The target is the ribonuclease P protein component from Bacillales.

Target sequence: MQRRLRLTNRRDFQTVYRWGKSAANSQFVVYYRRNPNTERFRLGISASKKLGNAVVRNRLRRQIKEIVRLHVDQIQPQHDVIIIARKPSTAQDYWQMEKSLLHVLKRAGLLAGRR

Starting nanobody, numbered straight along the chain: EVQLVESGGGLVQPGGSLRLSCAASGRTSDILQMAWFRQAPGQEREFVAGISLTDGSTLYADSVRGRFTNSRDNSKNTLYLQMNSLRAEDTAVYYCAALRYALPYGYIYDEDFDYWGQGTLVTVSS

All structures and binding effects here are computed, not measured at the bench.

In the first round, the binder bearing Y101F is predicted to fall far short of the starting design. Its Y101, in CDR3, lies against target Y17, Y31 and I84, whereas the phenylalanine version cannot be placed reliably. The swap removes only a hydroxyl, and since that group has no evident hydrogen bond to the target, the contacts don't explain so large a loss. Tyrosine stays.

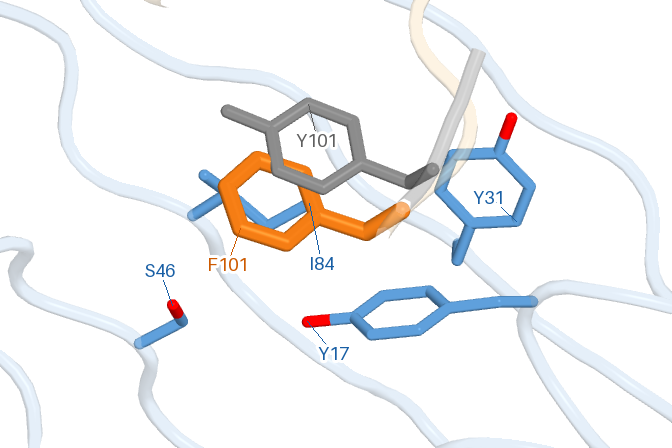
Y101F laid onto the earlier pose, with the binder's old side chain in gray, its new one in orange, and target Y17, Y31, S46 and I84 in blue. Only one of the repeated predictions is pictured each time, with dashes for its possible hydrogen bonds; the text follows the consensus of the predictions, so the two can differ.

With A102L and Y107F, both in CDR3, the modelled grip is about the same as the starting design's. Binder position 102 hydrogen-bonds to target Y31 through its backbone, which leucine also does. Binder F107 keeps the packing against target A24, N25 and R86 and the backbone bond to R86, but lacks the hydroxyl that reached target R107. Binder S29 also loses its backbone bond to target Q14. These losses seem affordable, though neither swap is kept.

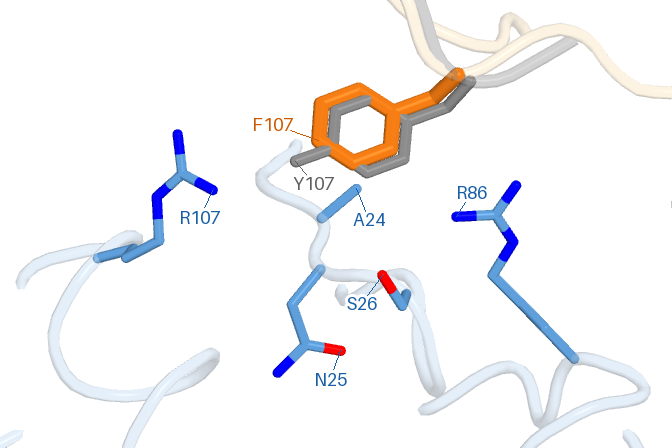
The binder's Y107F swap beside target A24, N25, S26, R86 and R107.

When it comes to T54I, R100N and Y105E, predicted binding improves on the starting design. In CDR2, T54 rests against target R18, while isoleucine only grazes target Y17 and R18. In CDR3, position 100 remains marginal, and 105 makes no lasting contact before or after. The contacts offer little explanation, but removing an arginine and adding a glutamate plausibly suits a site so rich in basic residues. All three swaps carry forward.

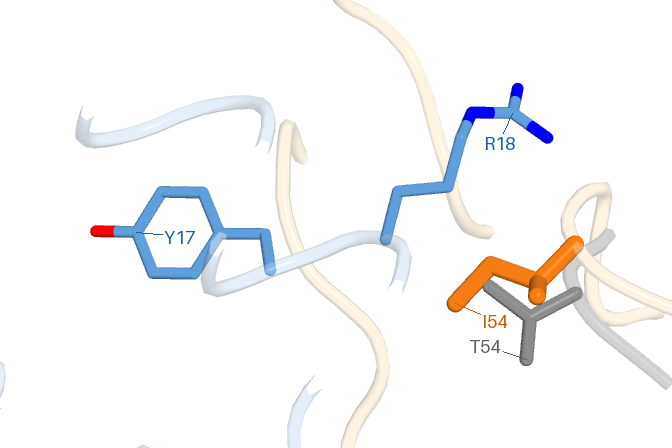
The binder's T54I swap near target Y17 and R18.

The next round tries D30F with L103N, and the computed verdict is strongly detrimental against the best design so far. Binder D30, in CDR1, forms a salt bridge with target R10, and binder L103 brushes target V29 and Y31. The variant has no dependable pose. Phenylalanine cannot make that salt bridge, which is a likely cost, but the polar asparagine may contribute too. Both swaps are dropped.

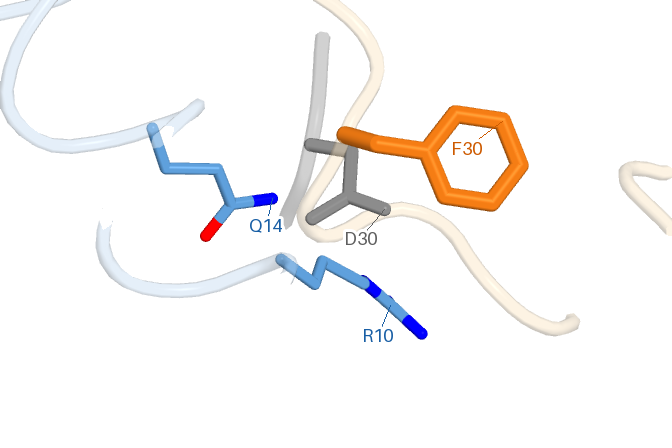
The binder's D30F swap with target R10 and Q14.

Together, L32R, A102L and E111K leave a much weaker predicted binder than the best design so far, and are discarded. No convincing complex emerges. Beforehand, L32 in CDR1 sits against target Y17 and R18, and binder E111 skims target K50, K87 and P88. Both positions become positive beside positive target residues, so repulsion is a reasonable inference. A102L is less suspect, having preserved its backbone bond earlier.

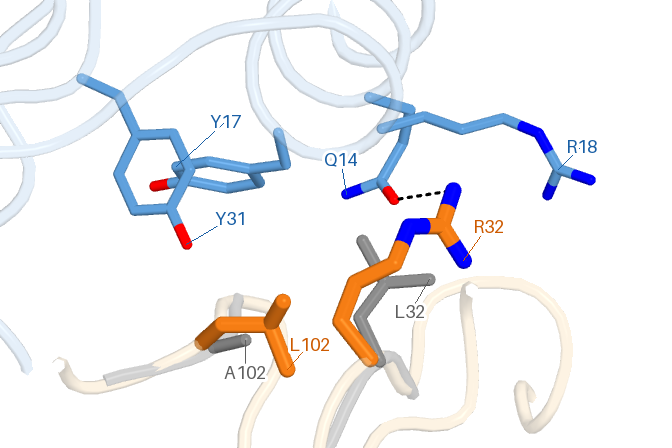
The binder's L32R and A102L swaps among target Q14, Y17, R18 and Y31.

The binder bearing L32D, Y107G and D114E is predicted to badly underperform the best design so far. Its position on the target is uncertain, so only the old contacts can guide us. Aspartate puts a charge where leucine meets target Y17 and R18, and glycine removes the ring lying along target A24, N25 and R86. Glutamate lengthens a CDR3 side chain that bonds to target S48 and pairs with target K50. Any of these could hurt, and none is retained.

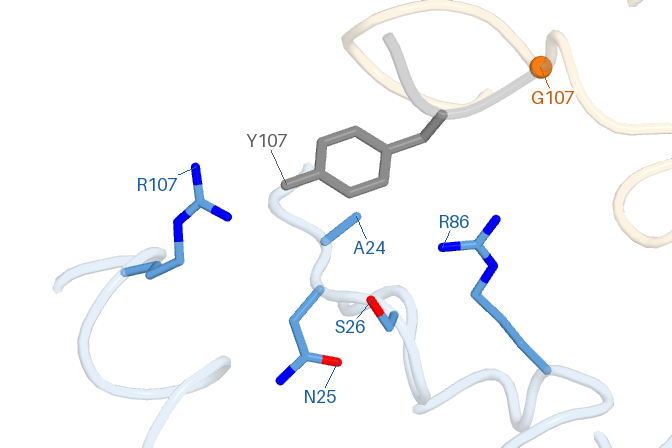
The binder's Y107G swap laid onto the earlier pose, with target A24, N25, S26, R86 and R107.

With Y101D alone, the binder is expected to grip far worse than the best design so far. The tyrosine's packing against target Y17, Y31 and I84 gives way to an unresolved pose. A short, charged side chain is presumably a poor match for this aromatic and aliphatic patch, where it would shed water for little return. The swap is rejected.

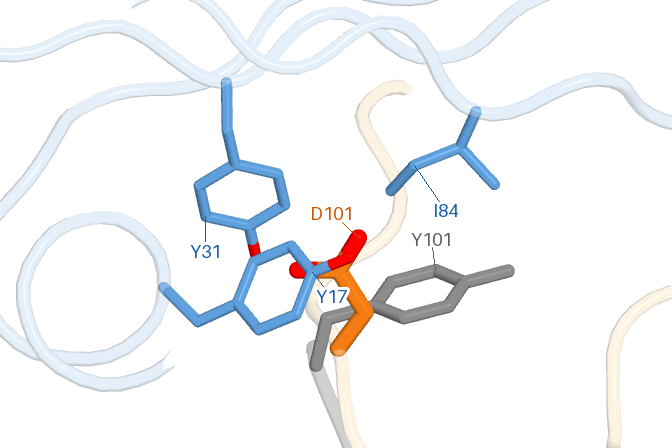
The binder's Y101D swap overlaid on the earlier pose, with target Y17, Y31 and I84.

As for L32D, I54Y and Y107W, computed binding falls far below that of the best design so far, which stands. Again there is no trustworthy placement. Larger rings replace the lightly touching I54 and the well-packed Y107 of the binder, and might crowd the interface. L32D is shared with an earlier failure, which casts suspicion on losing leucine's contact with target Y17 and R18 without isolating it.

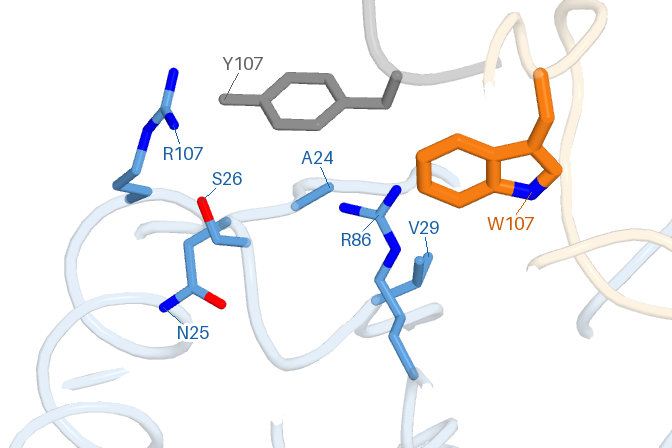
The binder's Y107W swap set on the earlier pose, near target A24, N25, S26, V29, R86 and R107.

L103I makes for a stronger predicted binder than the best design so far. The residue itself merely trades a glancing contact with target V29 and Y31 for one with target R86, but its neighbours change more. Binder P104 now settles against target S22 and A23, and binder E105 forms a salt bridge with target R107. Meanwhile, binder Y107 lets go of target A24, N25 and R107. Isoleucine branches closer to the backbone, which may reshape CDR3 and bring the glutamate into play. This swap is kept.

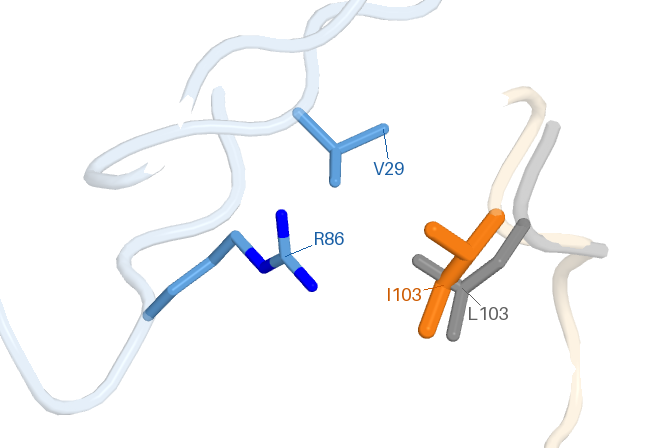
The binder's L103I swap with target V29 and R86.

For Y109A, D112Y and D114E, all in CDR3, the predicted verdict is a large loss against the best design so far. Binder Y109 had been leaning on target R86 and P88, with binder D112 salt-bridging that same arginine and binder D114 bonding to target S48. The variant finds no clear pose. Stripping both packing and charge pairing from target R86 is a plausible cause, though D114E cannot be cleared. All are set aside.

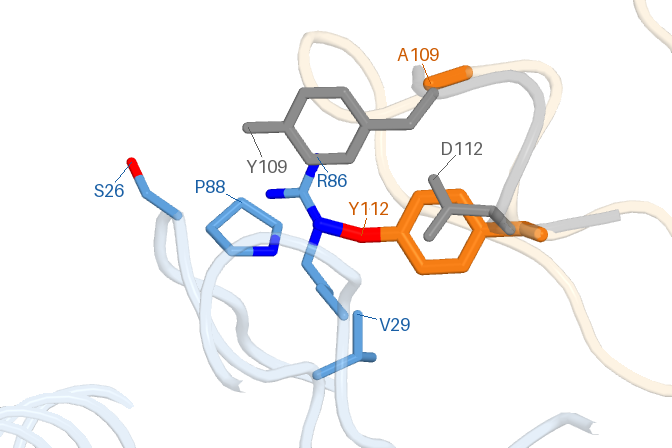
The binder's D112Y and Y109A swaps near target S26, V29, R86 and P88.

R27K with A102T leaves the modelled binder much weaker than the best design so far. In CDR1, lysine loses the arginine's packing against target R10 while keeping a like charge close by. Threonine retains the backbone bond to target Y31 and adds another hydrogen bond there, and binder I54 and Y107 gain packing. However, the binder's E105 salt bridge disappears, as does the packing of its P104 on target S22 and its Y109 on target R86. The losses apparently outweigh the gains, and neither swap survives.

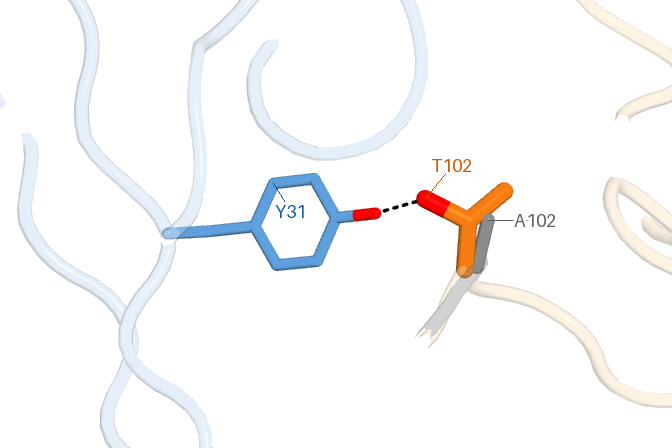
The binder's A102T swap beside target Y31.

The binder bearing Y107K and Y109F is predicted to outperform the best design so far. Its K107 keeps the backbone bond to target R86, and its F109 covers target R86 and P88 as tyrosine did. The visible gain is at binder E105, which now nestles against target A24 and hydrogen-bonds to its backbone. Perhaps the ring at binder position 107, no longer packing after L103I, had become dispensable. The swaps cannot be credited separately, and both carry forward.

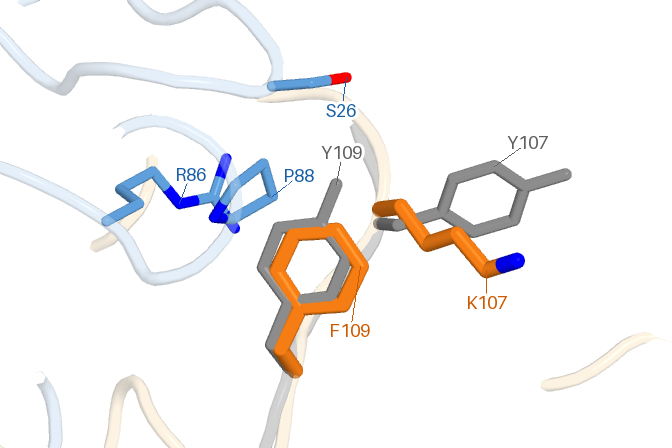
The binder's Y109F and Y107K swaps with target S26, R86 and P88.

With I31V, the computed grip is about the same as that of the best design so far. Neither side chain at this CDR1 position makes a sustained contact with the target, so trimming a methyl group probably matters little. Isoleucine stays.

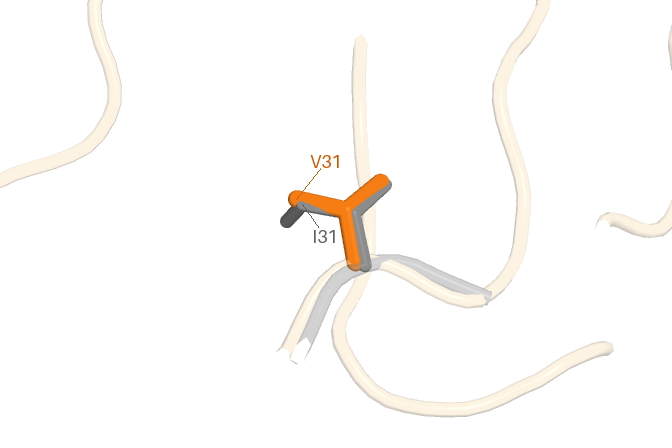
The binder's I31V swap, with no target residue near enough to draw.

Turning to L32Q, Y101I and F113M, predicted binding drops far below that of the best design so far. Binder Q32 leaves target Y17 and R18 to hydrogen-bond with target Y31. Binder I101 still meets target Y17, Y31 and I84, though it may fill that patch less well than a ring. Binder M113 loses the backbone bond to target K50, which engages binder D112 and D114 instead. Even with binder R27 no longer close to target R10, the new arrangement seems not to compensate, and the swaps are dropped.

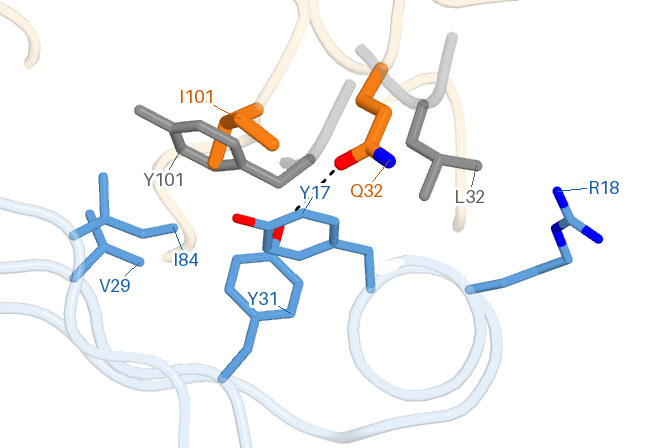
The binder's Y101I and L32Q swaps among target Y17, R18, V29, Y31 and I84.

F109L leaves the binder about as good as the best design so far in the prediction. Leucine holds on to target P88 but gives up packing against target R86, suggesting that a smaller hydrophobic side chain can serve here. Phenylalanine is retained.

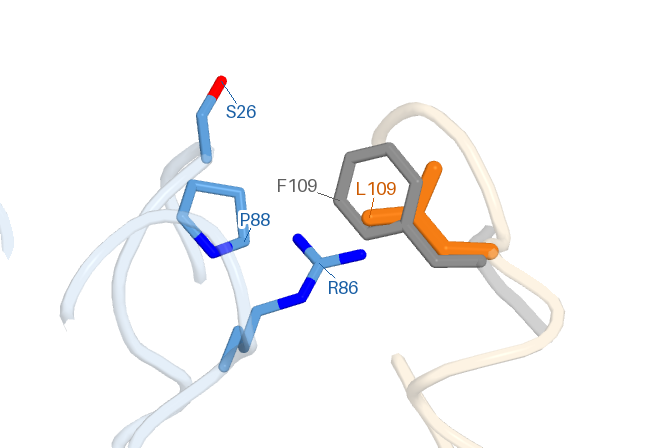
The binder's F109L swap near target S26, R86 and P88.

The best design overall carries T54I, R100N, L103I, Y105E, Y107K and Y109F. It is predicted to bind far better than the start, with a confidently modelled interface.

Final sequence: EVQLVESGGGLVQPGGSLRLSCAASGRTSDILQMAWFRQAPGQEREFVAGISLIDGSTLYADSVRGRFTNSRDNSKNTLYLQMNSLRAEDTAVYYCAALNYAIPEGKIFDEDFDYWGQGTLVTVSS

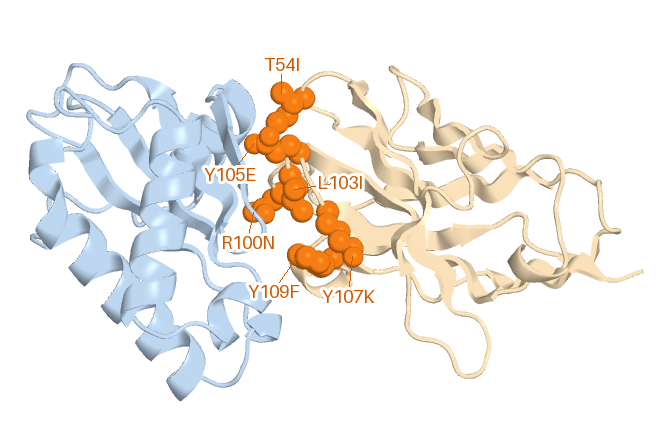
The whole final complex, with the target in pale blue, the binder in pale orange and the side chains changed from the start as orange spheres.

Against this target, the predictions favor tyrosine at binder position 101, facing target Y17, Y31 and I84; even phenylalanine falls well short. They also favor leucine at 32 against target Y17 and R18, although that evidence comes only from combined swaps. Isoleucine at 103 appears to help binder P104 and E105 lie along target S22 to A24, and binder position 109 suits a hydrophobic side chain over target P88. Binder positions 102, 107 and 113 bond through their backbones, which does not make every side chain safe there.

Around this core, the predictions favor acidic binder residues: D30 for target R10, E105 for target R107, D112 for target R86 and D114 for target S48. They argue against replacing the binder's Y101 and, less directly, against making its position 32 polar or charged, removing its salt bridges, or reversing the charge of its E111 beside target K87.